The target is HypC, a bacterial (NiFe) hydrogenase maturation protein.

Target sequence: MCLAIPAKVVTIDRSMAKVDMMGNERVVSIDLVPEVTIGEYVLVHAGFAIGIIDAESAKETEELLLEVAMAYEEE

Starting nanobody, numbered sequentially: QVQLVESGGGLVQAGGTLKLSCAASGSTDSINRMAWYRQAPGKQRELVASITNKGKIKYADSVKGRFTISKDNAENTLYLRMNSLKPEDTAVYYCKAVALEGFDLESYWGQGTQVTVSS

A model of the two together, with the target as the first chain:
Amino acid sequence: MCLAIPAKVVTIDRSMAKVDMMGNERVVSIDLVPEVTIGEYVLVHAGFAIGIIDAESAKETEELLLEVAMAYEEE
Amino acid sequence: QVQLVESGGGLVQAGGTLKLSCAASGSTDSINRMAWYRQAPGKQRELVASITNKGKIKYADSVKGRFTISKDNAENTLYLRMNSLKPEDTAVYYCKAVALEGFDLESYWGQGTQVTVSS
């Protein structure tokens, strides 16, 4: 199951944005959230920003995703 | 993809010291966190220590003050220095990495290295 990962918008060029995602630079489409601005946080799924979230929610979501990924999985 | 290979396990007397290594290869730039886990026979695998790409470190209470996790980013190698070893530390020690692969978090495990602490 792919979850949406929060990322901070660093730069915007037309319909694309460079984001800081888990400490990595990624380029994502902002076609679905064209109102987003630099410094805001987005949820990213499959290379698309699909929603804007506040910084506190982004930090909480990031920590949760990393905690789940660090937990032992039996798959 | 990330591959992890542990080394440095062995037999040691109680009170002794051992240093484990975990060499990471492949797409190592995407690693966000690395950790050591251990699993004793009949027990669940447990976190021993973790380190983030920003250098934030956590330890299990049972190893604080005795174990030190560190990472050499130039060599992409994770270390666990284990001092004052106890028979209770006997386990298979596993290296784990969590990496951002594209737009998904992926977990990778090494095959483990045995640590045996004798009385």

Every structure and binding outcome here comes from prediction, and nothing was measured.

The first mutant combined M34E and S107I, and the predicted call was better binding. In the nanobody's CDR3, Ser107 had hydrogen-bonded to the backbone of the target's Ala69. Isoleucine traded that bond for nonpolar contact with Ala69 and Tyr72, a plausible source of the gain. CDR1 position 34 only grazed the target's Met70 before and after, but neither substitution was tested alone. This mutant became the parent.

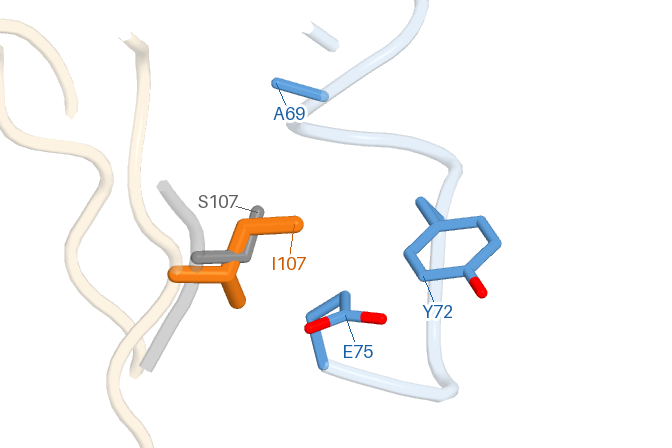
S107I beside the target's Ala69, Tyr72 and Glu75, with the old side chain gray, the new one orange and target residues blue. Each close-up shows one of several predicted models, with close polar atoms joined by dashes; the description keeps to bonds found in a majority of the models.

All told, the V98F mutant was predicted to bind far more weakly. Val98 in CDR3 had rested against the target's Ala69 and Met70, whereas phenylalanine yielded no reliable model of the complex. The ring was probably too big for a spot so close to the target's helix.

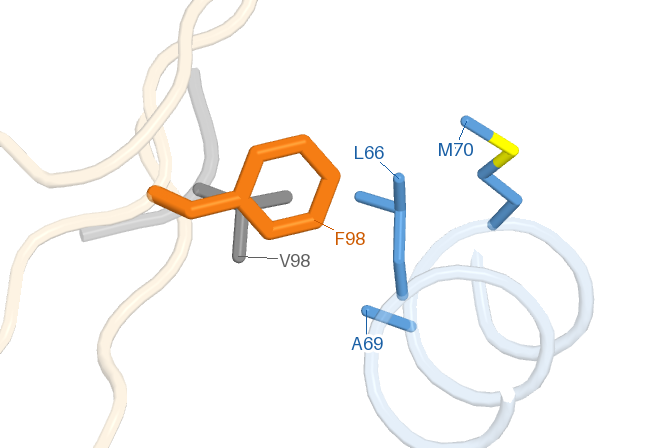
V98F with the target's Leu66, Ala69 and Met70.

G102P was expected to weaken binding severely. The backbone of CDR3's Gly102 had hydrogen-bonded to the target's Arg26, and the mutant could not be placed with confidence. Proline lacks an amide hydrogen and restricts backbone shape, either of which could have undone that bond.

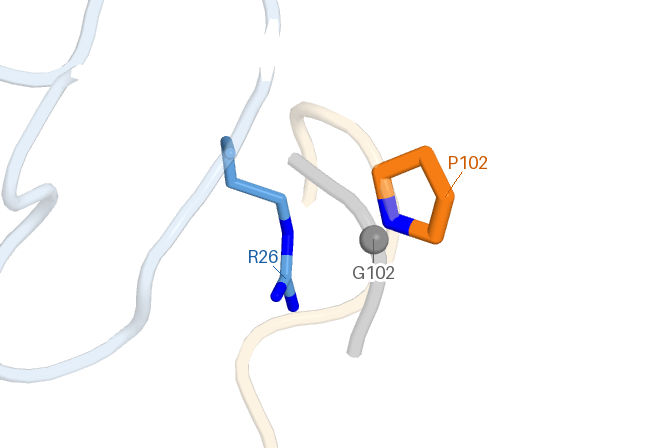
G102P next to the target's Arg26.

The outcome of L105N with I107V was a large predicted loss of binding. In CDR3, Leu105 had nestled among the target's Met22, Leu65 and Leu66, while Ile107 lay against Ala69 and Tyr72. No dependable complex emerged. A polar amide among those greasy side chains seems the likelier culprit, though the shorter valine may have contributed.

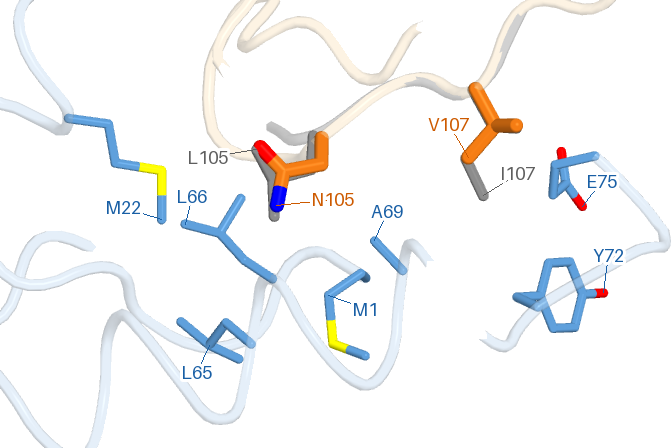
L105N and I107V laid onto the parent's pose, near the target's Met22, Leu65, Leu66, Ala69 and Tyr72.

For V98N, the call was much worse predicted binding. Asparagine is close to valine in size, yet the contact with the target's Ala69 and Met70 gave way to an uncertain pose. Together with V98F, this suggested that the position needs a side chain both compact and nonpolar.

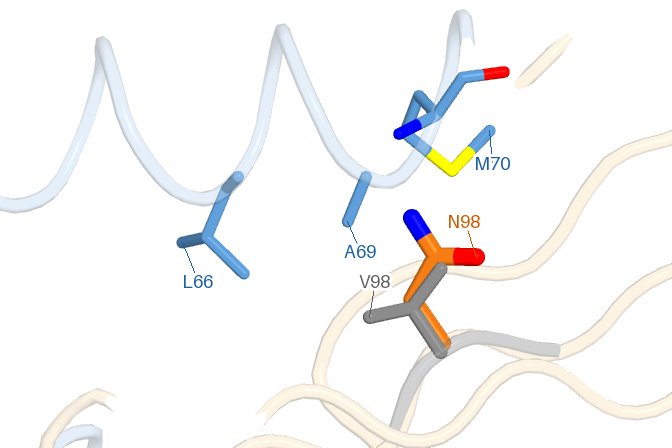
V98N laid onto the parent's pose, by the target's Leu66, Ala69 and Met70.

Overall, the L105P mutant bound far more weakly in the prediction, with no convincing pose. Proline is largely nonpolar, but it probably could not match leucine's reach toward the target's Met22, Leu65 and Leu66, and it may have bent CDR3.

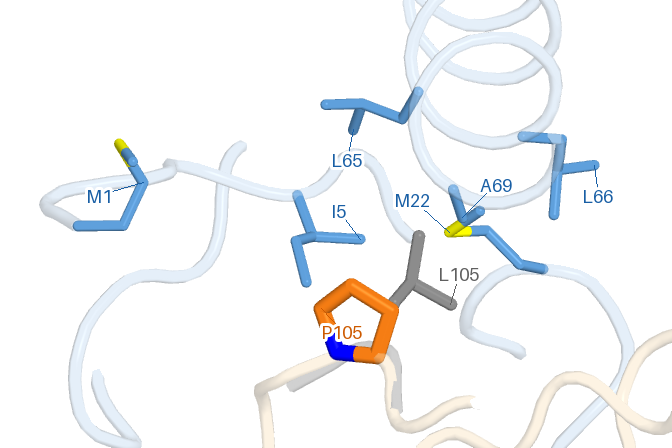
L105P with the target's Met22, Leu65 and Leu66.

N53W together with I107H was expected to weaken binding sharply. Asn53 in CDR2 had only brushed the target's Met22, while Ile107 had covered Ala69 and Tyr72. Tryptophan may have crowded the interface, or the more polar histidine may have suited that patch poorly. Without a trustworthy model, the cause stayed open.

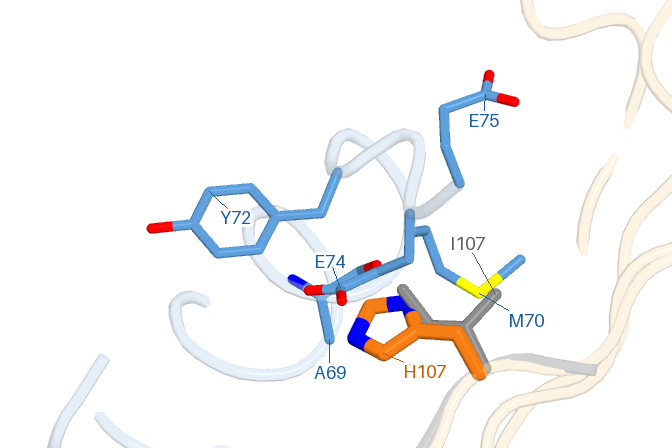
I107H near the target's Ala69, Met70 and Tyr72.

Pairing L100F with F103T brought a large predicted loss of binding and no settled pose. In CDR3, Leu100 had fitted against the target's Met21, Met22, Asn24 and Arg26, and Phe103 had spread across Met21, Arg26, Val28, Val44 and Gly47. One side chain grew and the other shrank, and this mutant alone could not separate their effects.

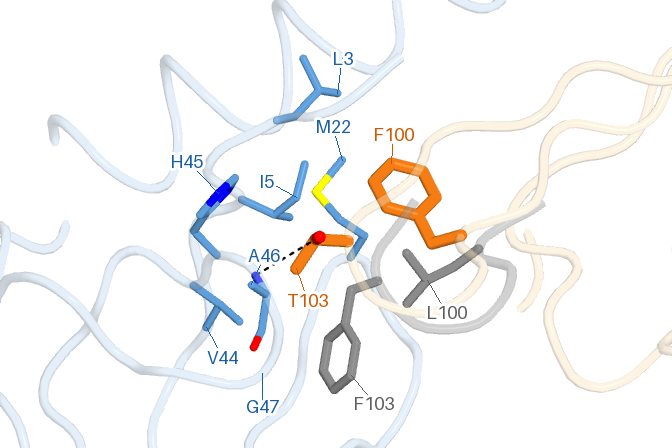
L100F and F103T among the target's Ile5, Met22, Val44 and Gly47.

R33G drew a call of better predicted binding. Arg33 in CDR1 had leaned on the target's Leu66 and Met70, which glycine scarcely reached. However, the nanobody's Asn32 gained packing with the target's Met22, its Thr52 with Leu66 and its Tyr37 with Glu73, although its Leu105 lost touch with Leu66. Removing a long, charged side chain from a nonpolar surface may have let its neighbors settle in. This mutant became the parent.

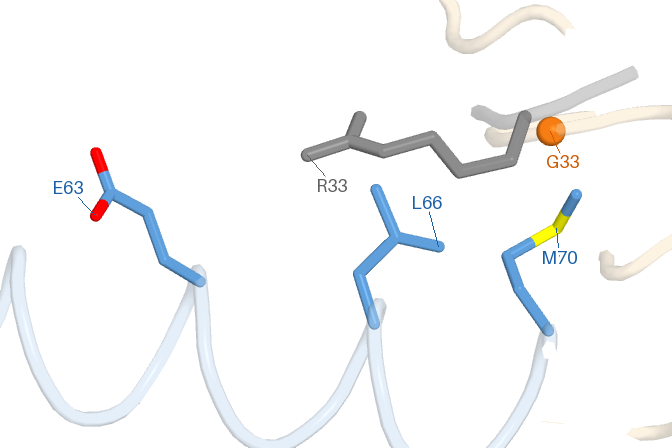
R33G opposite the target's Glu63, Leu66 and Met70.

On balance, the mutant with N32L and I107Y was predicted to bind more weakly. Leu32 in CDR1 touched the target's Met22 and Leu66 as asparagine had, and Tyr107 added Ala69 to the existing Tyr72 contact. The nanobody's Leu105 also reached the target's Ile5. The cost apparently lay elsewhere: the nanobody's Asp29 lost its backbone hydrogen bond to the target's Asn24, its Lys96 stopped packing against Met70, and its Val98 left Leu66.

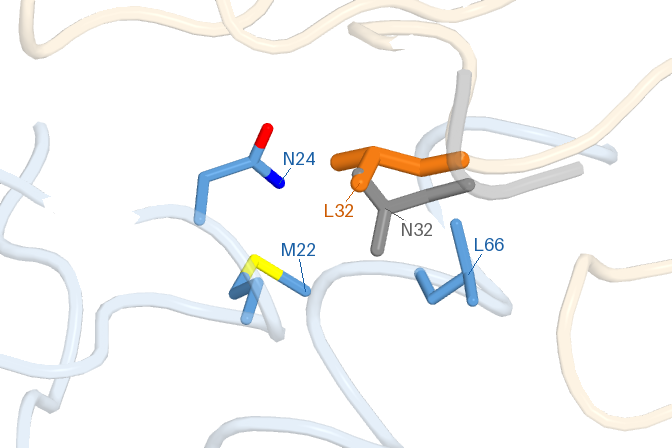
N32L with the target's Met22, Asn24 and Leu66.

K56I plus L100Y was expected to weaken binding greatly, and gave no credible complex. Isoleucine could not keep the salt bridge from CDR2's Lys56 to the target's Glu67. Tyrosine again put a ring where Leu100 had fitted against the target's Met21, Met22, Asn24 and Arg26. Either could have been responsible.

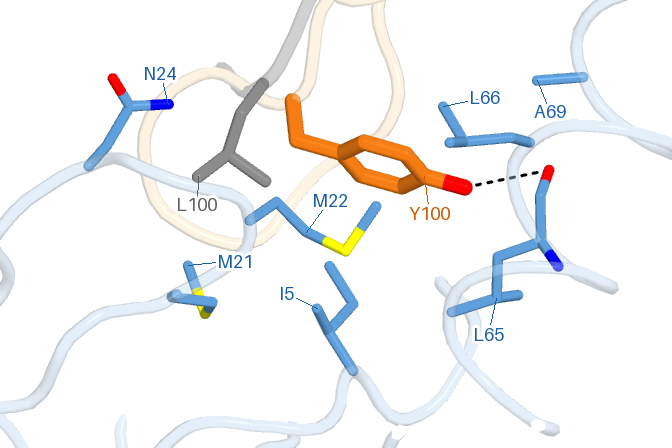
L100Y near the target's Met21, Met22 and Asn24.

The outcome of N32K with F103T was a predicted gain in binding. Lys32 gave up asparagine's contact with the target's Leu66 but stayed against Met22, hydrogen-bonding to its backbone and to Asn24. Thr103 covered less than phenylalanine, yet kept the target's Met21 and Val44 and added a hydrogen bond to the Gly47 backbone. The new bonds may have outweighed the lost packing, which included the nanobody's Val98 on the target's Leu66 and its Leu100 on Met22.

This pair was carried forward. Its result also cast suspicion on L100F in the earlier pairing with F103T, though the parent had changed since.

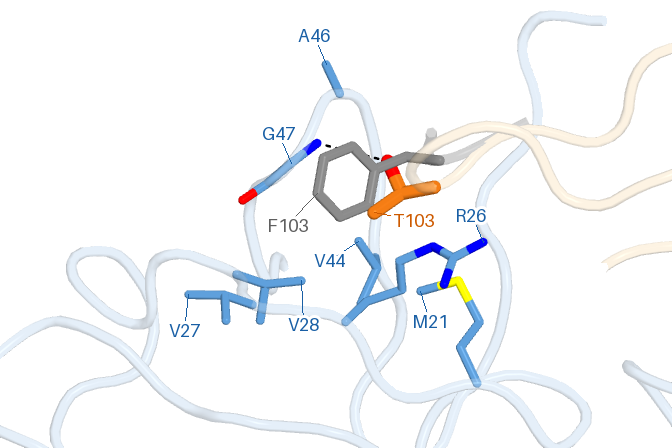
F103T beside the target's Met21, Val44 and Gly47.

For S30T, the predicted call was no difference. Serine and threonine at this CDR1 position both merely skimmed the target's Asn24 and Arg26, so the extra methyl group seemed to have little to grip. The parent kept Ser30.

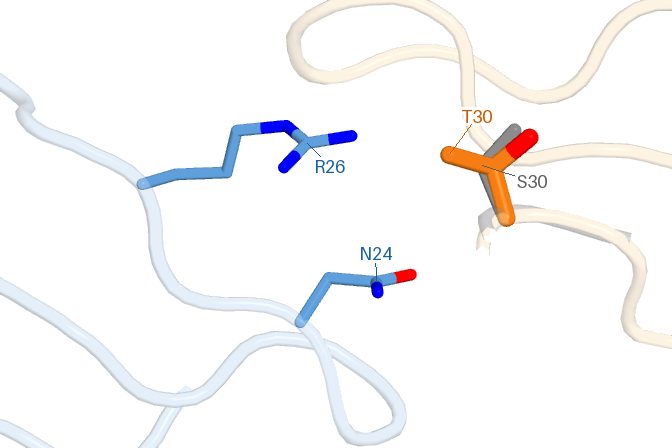
S30T near the target's Asn24 and Arg26.

All told, the mutant with K32L and K54Q was modelled as binding more weakly. Leu32 touched the target's Met22 and Leu66 but could not supply lysine's side-chain hydrogen bonds. In CDR2, neutral Gln54 lost the salt bridge to the target's Glu62 and found no steady replacement. The nanobody's Asp29 also lost its bond to the target's Asn24, and its Leu105 slipped off Met22.

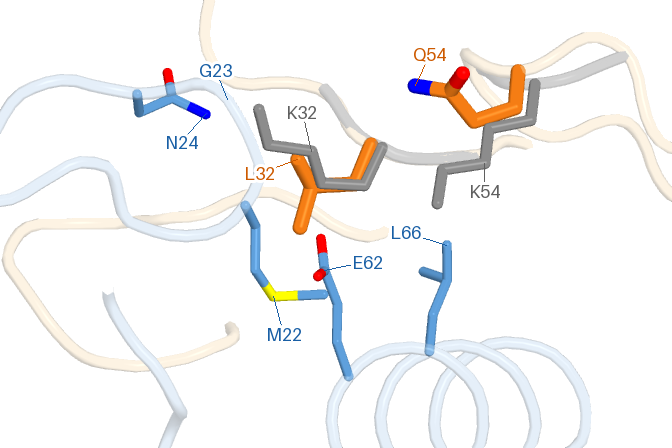
K32L and K54Q with the target's Met22, Asn24, Glu62 and Leu66.

K32L with G102D was expected to weaken binding. Asp102 preserved glycine's backbone bond to the target's Arg26, while Leu32 retained only packing against Met22. Again the nanobody's Asp29 let go of the target's Asn24, and its Leu105 of Met22. Every Leu32 mutant had now lost that Asp29 bond, which pointed toward the leucine, although it was never tested alone.

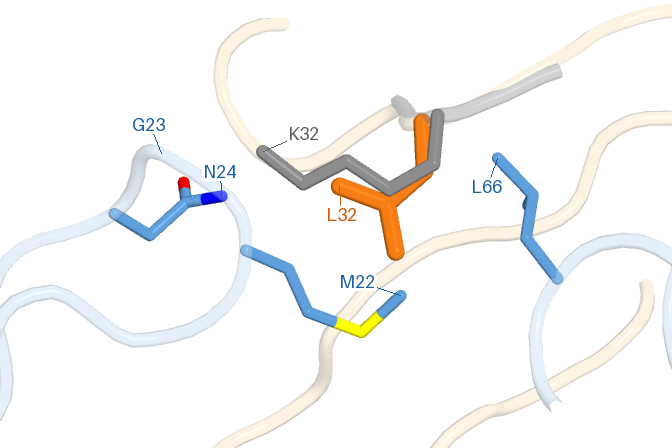
K32L by the target's Met22, Gly23, Asn24 and Leu66.

The outcome of L100E was a steep predicted loss of binding, with no reliable pose. Leu100 had lain against the target's Met21, Asn24 and Arg26, its backbone bonded to Arg26. Glutamate might seem a natural partner for that arginine, but burying a charge beside methionine probably cost more than any pairing could repay.

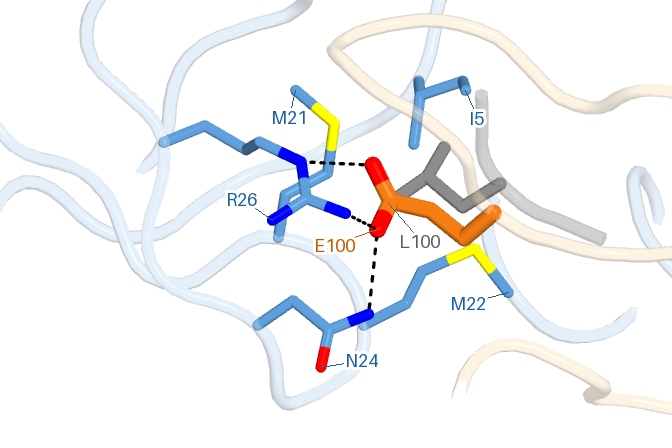
L100E amid the target's Met21, Met22, Asn24 and Arg26.

The best design carried N32K, R33G, M34E, F103T and S107I. It had a confidently modelled interface and was predicted to bind far better than the starting nanobody.

Its sequence: QVQLVESGGGLVQAGGTLKLSCAASGSTDSIKGEAWYRQAPGKQRELVASITNKGKIKYADSVKGRFTISKDNAENTLYLRMNSLKPEDTAVYYCKAVALEGTDLEIYWGQGTQVTVSS

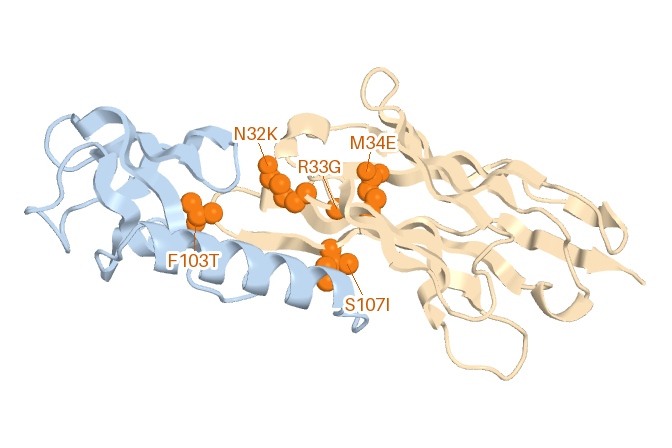
The whole final complex, with the target pale blue, the nanobody pale orange and side chains that differ from the start as orange spheres.

Against HypC, the predictions favor a CDR3 with well-fitted aliphatic side chains: Val98 on the target's Ala69 and Met70, Leu100 on Met21 and its neighbors, Leu105 on Met22 and Leu65, and Ile107 on Tyr72. Around these, they favor hydrogen bonds, from the nanobody's Lys32 to the target's Met22 and Asn24, its Thr103 to Gly47, and its backbone at 100 and 102 to Arg26. The nanobody's Lys96, Tyr37 and Arg45 hold the target's backbone between Ala69 and Glu73, and its Lys54 pairs with Glu62. Glycine is preferred to arginine at nanobody position 33.

The predictions disfavor bulky or polar residues at nanobody position 98, glutamate at 100, and proline at 102 or 105. On the weaker evidence of paired substitutions, they also argue against rings at 100 or 107, asparagine at 105 and leucine at 32.